A tryptophan on one of the target's strands, close to a basic, proline-containing segment near the N-terminus, is the most distinctive residue of this site. The target is a PemK/MazF family toxin from a type II toxin-antitoxin system of Dysosmobacter, and the binder is a nanobody. Every verdict on binding comes from a predicted interface, so structures and outcomes alike are computed, not measured.

Target sequence: MKKRKQNLPRPAVHRMELWWAALPTVPGHVQRGTRPVVIVSNDLGNASSPVVSVVPCTTQRHKPALPTHVYLRGYGLSSGSIAMCEQVMPLDKSCLLRHIGTVYGWYDRLAIQHALATQLGIDLCINLAA

Starting nanobody: EVQLVESGGGVVQPGGSLRLSCAASGFAVSRNAMYWYRQAAGIERELIASINAYGWTTYVDSVKGRFTISRDNSENTMYLQMNSLRAEDTGLYYCAAIILDLDARNGGEGKTYWGQGTLVTVSS

This is the structural model for those sequences.
Amino acid sequence: MKKRKQNLPRPAVHRMELWWAALPTVPGHVQRGTRPVVIVSNDLGNASSPVVSVVPCTTQRHKPALPTHVYLRGYGLSSGSIAMCEQVMPLDKSCLLRHIGTVYGWYDRLAIQHALATQLGIDLCINLAA
Amino acid sequence: EVQLVESGGGVVQPGGSLRLSCAASGFAVSRNAMYWYRQAAGIERELIASINAYGWTTYVDSVKGRFTISRDNSENTMYLQMNSLRAEDTGLYYCAAIILDLDARNGGEGKTYWGQGTLVTVSS
């Protein structure tokens, strides 16, 4: 007798979505556990690749703030969280556990963009003296 | 109560096939990420295949094309189809699940649950 198999339809994964994710174990390290992540890769890549770029979030507010930290509240998060853009990392989509929501606030989107540029050493200052 | 019970291990010749089963209770396999690990003697347990609630899968390179992870949601069971078995596939095979606790007090932290393991021996 053939067994029935059912999976949920695969959702599109979009830039600025928040997901619960299982962060992979790296050599020499204990698994980092589950936490919210922000999808920061572009949507062309998100549609075509099994791998996305993510920024992990933490609820630990006692650490000194970094210029690469972005505070997020709302969007389906149960409590305020810090997106730690200095920890941007690749993640296979199979590590995505559950959709939380989307960072739709333009201030927060710009803050994440600037924090990533800071982390990656990208200077966006252009002399417009002409 | 969350339980995972593996079955289907045994002795098989090189080039043979086996199908492992992981029967789950206390949660839905359709809604949670599930994993197959293996452990050879003297070696740390390694992840070999995964499937999440959306059907996205990952395989370690050494099993790609030979092993297939799947699940039957109506039977609440995950499977690992192992083809073209080699001697180096010998080991103890475990299933695992990550289950999110969405109670707001813990912020949705996941807890990992393990089965007891089923032994696969590939010998000539």

Numbering is sequential along each chain and follows no antibody scheme. Each candidate is made from the best design so far, the incumbent, and compared with it.

## Candidate 1

The pair p.Tyr54Leu/p.Gly108Ile is predicted to be severely damaging, and yields no reliable pose. In the incumbent, CDR2 Tyr54 rests against target Leu8, Pro11 and Trp19, while CDR3 Gly108 only grazes target Trp20 and Thr34. Leucine may fit the first patch less well than tyrosine, but the two swaps cannot be separated.

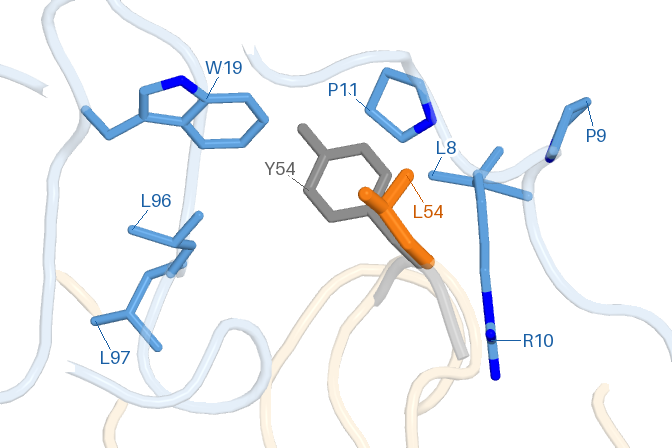
Binder p.Tyr54Leu near target Leu8, Pro11 and Trp19, with the old side chain gray, the new one orange and target residues blue. Here and below, any dashes link polar atoms that lie close in one sampled model; only those that persist from model to model count as bonds in the text.

## Candidate 2

With p.Ser50Thr/p.Gly107Ala, the nanobody is predicted to bind more tightly, and both swaps are carried forward. CDR2 position 50 still only brushes target Ser94. In CDR3, Ala107 trades glycine's marginal contact with target Trp20 and Ser78 for packing against target Arg35. Elsewhere, binder Ala28 gains contact with target Arg4, and binder Ser30 and Asn73 gain hydrogen bonds to the target backbone at Arg4 and Lys5. The benefit may therefore be spread across the interface.

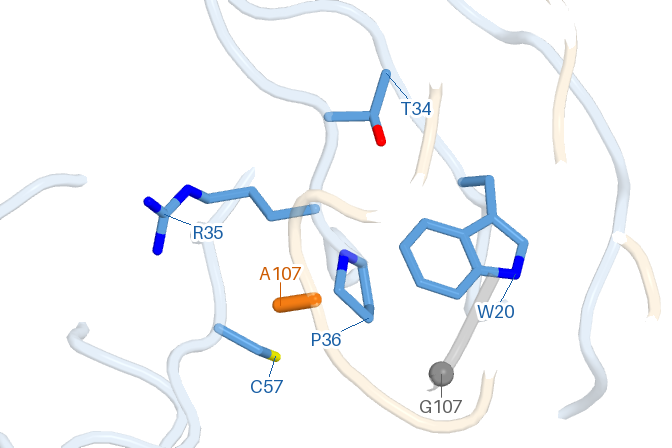
Binder p.Gly107Ala with target Trp20, Thr34 and Arg35.

## Candidate 3

Introducing p.Arg31Ser/p.Asn52Pro makes the design far less likely to bind, by the model, and leaves its placement uncertain. CDR1 Arg31 hydrogen-bonds to the target backbone at Lys3 and Gln6 and leans on Leu8. CDR2 Asn52 bonds to the target backbone at Lys93, Ser94 and Leu96. Serine lacks arginine's reach and proline cannot donate a hydrogen bond, so either swap could be responsible.

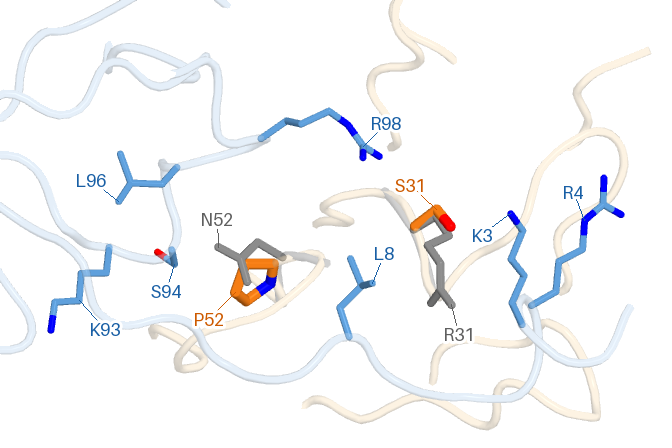
Binder p.Arg31Ser/p.Asn52Pro with target Lys3, Leu8, Lys93, Ser94 and Leu96.

## Candidate 4

The single swap p.Ala107Leu is predicted to be damaging. Alanine's contact with target Arg35 disappears, and leucine only skims target Trp20 and Thr34. Binder Thr50 settles against target Ser94, apparently without compensating. The added hydrophobic bulk seems to find no pocket to fill.

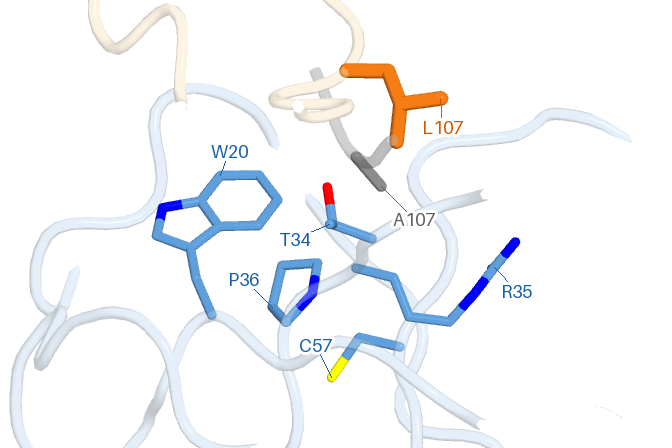
Binder p.Ala107Leu beside target Trp20, Thr34 and Arg35.

## Candidate 5

A design bearing p.Ala53Ser/p.Arg105Asp is predicted to bind much more weakly, with no dependable pose. CDR2 Ala53 scarcely meets target Leu8, and CDR3 Arg105 bonds to target Ser79 through its own backbone. Neither side chain makes a substantial contact, so the contacts leave the size of this loss unexplained.

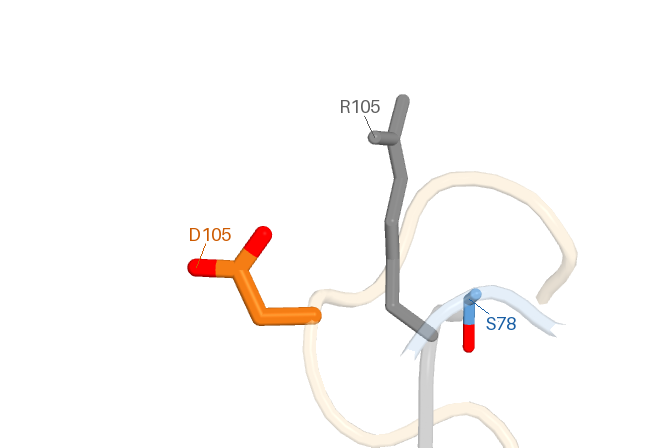
Binder p.Arg105Asp near target Ser78.

## Candidate 6

Together, p.Tyr54Trp/p.Arg105Gln are predicted to be highly damaging, and no convincing complex emerges. Binder Tyr54 lies against target Leu8, Arg10, Pro11 and Trp19, with its backbone bonded to Arg10. Tryptophan is also aromatic but may be the wrong shape for this space. Binder Arg105, whose backbone bonds to target Ser79, is again replaced and could share the blame.

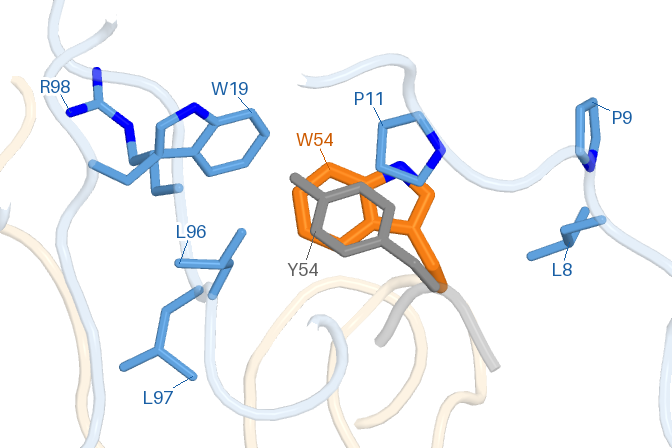
Binder p.Tyr54Trp with target Leu8, Pro11 and Trp19.

## Candidate 7

The p.Arg31Asp/p.Tyr54Leu candidate is far less likely to bind, by the model, and cannot be placed reliably. It removes both the arginine that bonds to the target backbone at Lys3 and Gln6 and the ring that meets target Pro11 and Trp19. Although the target's N-terminal segment is basic, aspartate cannot donate hydrogen bonds to backbone carbonyls, which may matter more than opposite charge.

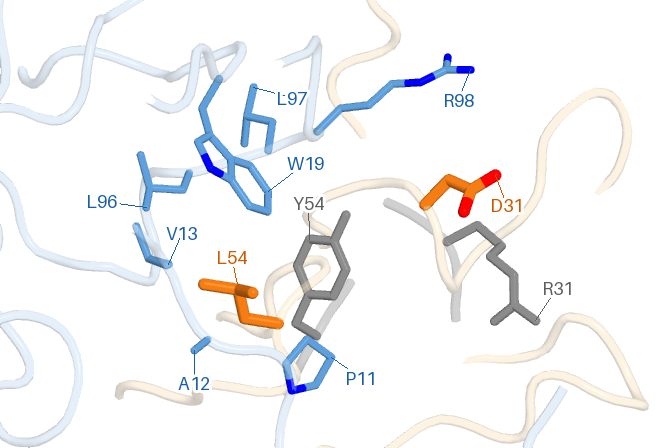
Binder p.Arg31Asp/p.Tyr54Leu with target Pro11, Trp19 and Arg98.

## Candidate 8

The combination p.Tyr35His/p.Ala107Arg is predicted to be tolerated, with essentially no change, and the incumbent stays. CDR1 position 35 loses faint contact with target Ala22 and Leu97, and binder position 107 leaves target Arg35. Binder Arg71 gains a hydrogen bond to target Asn7, while CDR1 contacts with target Arg4 and Gln6 lapse. Packing against target Arg35 thus appears dispensable, at least in this combination.

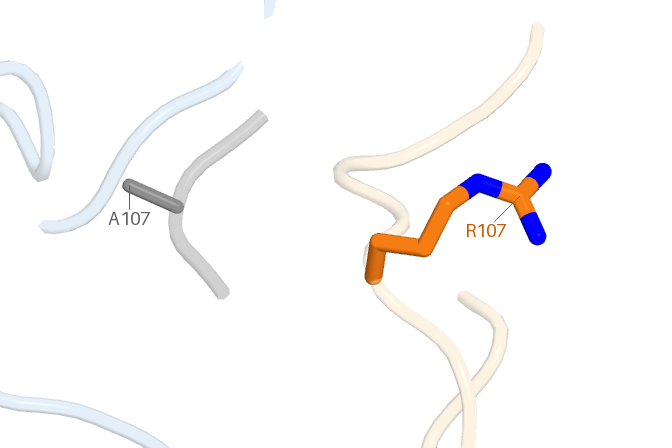
Binder p.Ala107Arg, with no target residue near enough to draw.

## Candidate 9

With p.Ala28Leu/p.Thr57Ile, the design is more likely to bind, by the model, and becomes the incumbent. CDR1 Leu28 keeps alanine's contact with target Arg4 and may cover more of its aliphatic stem. CDR2 position 57 stays peripheral, grazing target Ser94 but no longer Asp92. Binder Arg31 gains a hydrogen bond to the backbone of target Arg4, and binder Arg71 gains one to target Asn7. Neither swap can be credited alone.

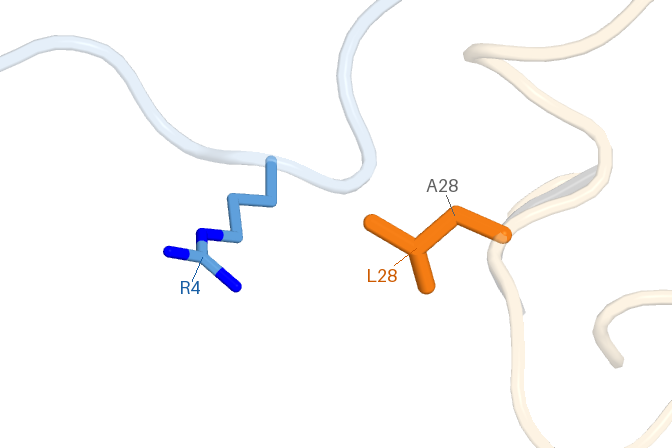
Binder p.Ala28Leu beside target Arg4.

## Candidate 10

The swaps p.Tyr54Asp/p.Leu102Val are predicted to be very damaging, leaving no trustworthy pose. Aspartate puts a charge where tyrosine meets the nonpolar surfaces of target Leu8, Pro11 and Trp19, probably at a cost in desolvation. Valine also shortens the CDR3 side chain that rests on target Arg98, which may add to the loss.

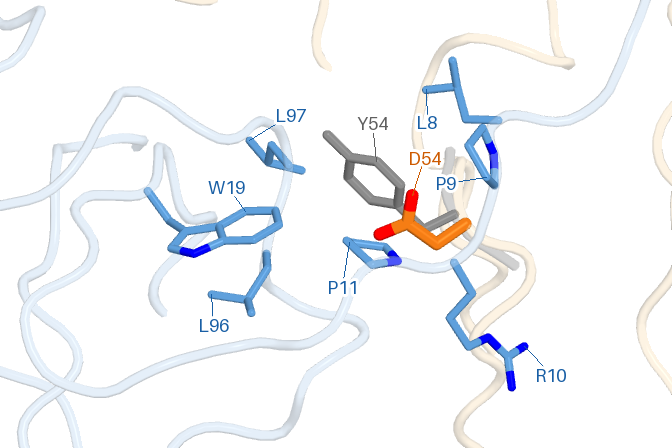
Binder p.Tyr54Asp near target Leu8, Pro11 and Trp19.

## Candidate 11

Carrying p.Trp56Ser/p.Lys111Glu, the nanobody is predicted to bind far more weakly, and its position becomes uncertain. CDR2 Trp56 spans target Arg10, Pro11 and Val13 on one segment and Lys93, Ser94 and Leu96 on another, a surface serine is too small to cover. CDR3 Lys111 has no lasting target contact, so the missing indole is the likelier cause, though the charge reversal is not tested alone.

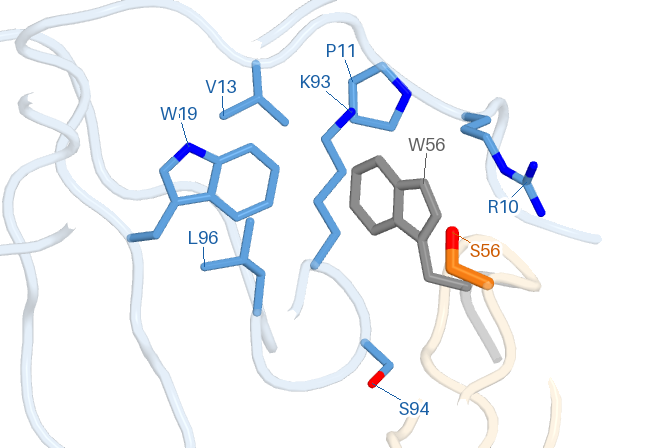
Binder p.Trp56Ser with target Arg10, Pro11, Val13, Lys93, Ser94 and Leu96.

## Candidate 12

On its own, p.Thr58Ser is predicted to be strongly advantageous, and it is carried forward. CDR2 Thr58 hydrogen-bonds to target Asp92 and Ser94 and presses against Asp92, whereas serine keeps only the Ser94 bond. Meanwhile, framework Tyr37 gains a hydrogen bond to the backbone of target Val30. Removing a methyl group may let the nanobody seat differently, since the local contacts alone do not explain the gain.

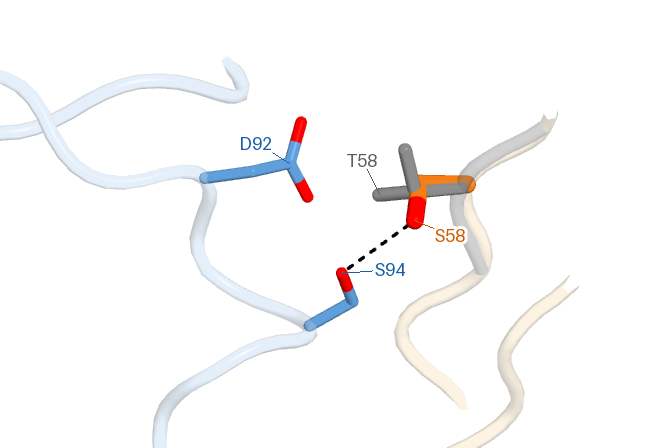
Binder p.Thr58Ser beside target Asp92 and Ser94.

## Candidate 13

The swap p.Asn52Ile leaves the design much less likely to bind, by the model, with no credible pose. Isoleucine is similar in size to asparagine but lacks the amide that bonds to the target backbone at Lys93, Ser94 and Leu96. This isolated swap suggests that those bonds matter, consistent with the earlier proline-containing candidate.

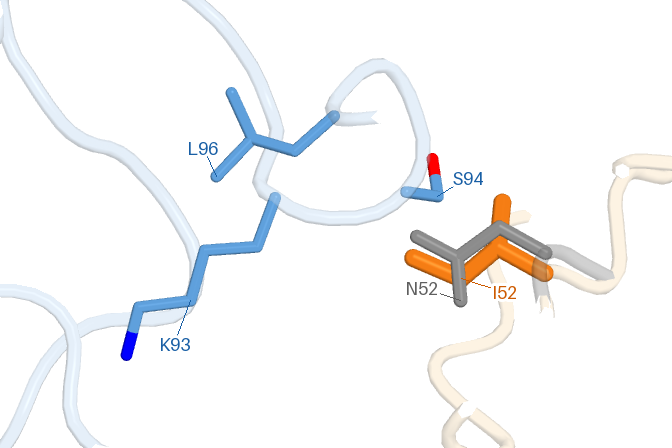
Binder p.Asn52Ile with target Lys93, Ser94 and Leu96.

## Candidate 14

The p.Arg31Lys/p.Leu100Ile design is predicted to bind more weakly. Binder Lys31 keeps contact with target Arg4, Gln6 and Leu8 and bonds through its backbone to target Arg98, but loses the bond to target Lys3. CDR3 Ile100 retains target Trp20 and Leu97 while giving up Thr34 and Arg98. New contacts from binder Ser30 to target Lys5 and from binder Ala53 to target Leu8 apparently do not offset these losses.

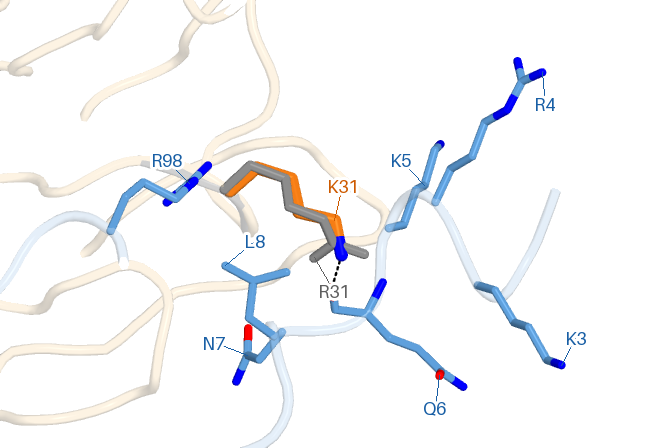
Binder p.Arg31Lys with target Lys3, Arg4, Gln6, Leu8 and Arg98.

## Candidate 15

Combining p.Gly55Asp/p.Leu100Asp is predicted to be severely damaging. CDR2 Asp55 keeps the backbone bond to target Arg10 and adds a hydrogen bond and packing with target Asn7. Binder Asp100 forms a salt bridge with target Arg98, replacing leucine's packing across target Trp20, Thr34, Leu97 and Arg98. Binder Ile98 gains contact with target Thr34, but binder Tyr37 and Leu102 stop packing against target Val30 and Arg98, respectively. The new polar contacts seem a poor exchange for nonpolar burial, although replacing the flexible glycine may also contribute.

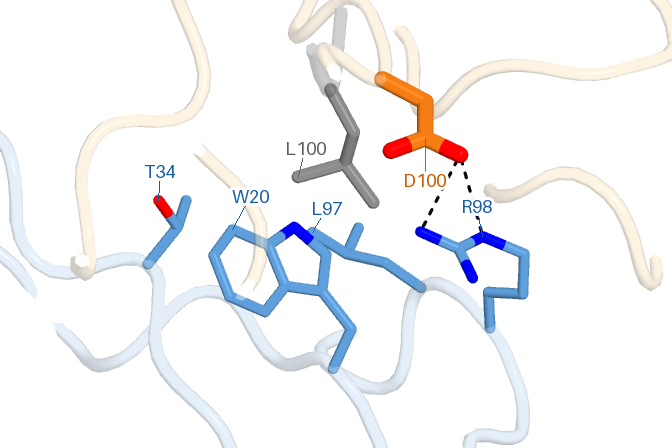
Binder p.Leu100Asp with target Trp20, Thr34, Leu97 and Arg98.

## The resulting design

Candidate 12 is the best overall. It carries p.Ala28Leu/p.Ser50Thr/p.Thr57Ile/p.Thr58Ser/p.Gly107Ala, has a confidently modelled interface, and is predicted to bind far more tightly than the start.

Final nanobody: EVQLVESGGGVVQPGGSLRLSCAASGFLVSRNAMYWYRQAAGIERELIATINAYGWISYVDSVKGRFTISRDNSENTMYLQMNSLRAEDTGLYYCAAIILDLDARNAGEGKTYWGQGTLVTVSS

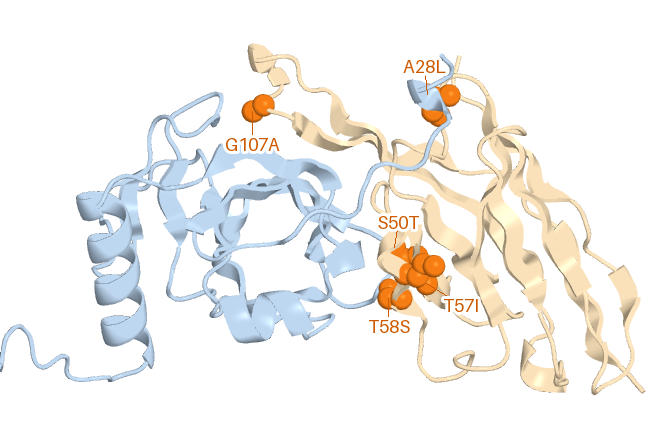
The whole final complex, with the target pale blue, the binder pale orange and side chains that differ from the start as orange spheres.

## What the target wants

The predictions favor an interface centered on the binder's CDR2: an amide at Asn52 to bond with the target backbone, tyrosine at 54 against target Leu8, Pro11 and Trp19, and a broad indole at Trp56 to bridge target segments. Serine is preferred to threonine at binder position 58. Of these preferences, only those at 52 and 58 rest on single swaps.

Around this core, the predictions favor binder Leu28 and the long hydrogen-bond donor Arg31 along the target's N-terminal segment, binder Leu100 against target Trp20 and Leu97, and binder Leu102 against target Arg98. Alanine is preferred to leucine at binder position 107, and binder Arg105 is best kept, although its role is unclear. The predictions disfavor designs that remove donors to the target backbone, reshape the CDR2 aromatics or replace packing residues with aspartate, even where a basic target residue offers a salt bridge.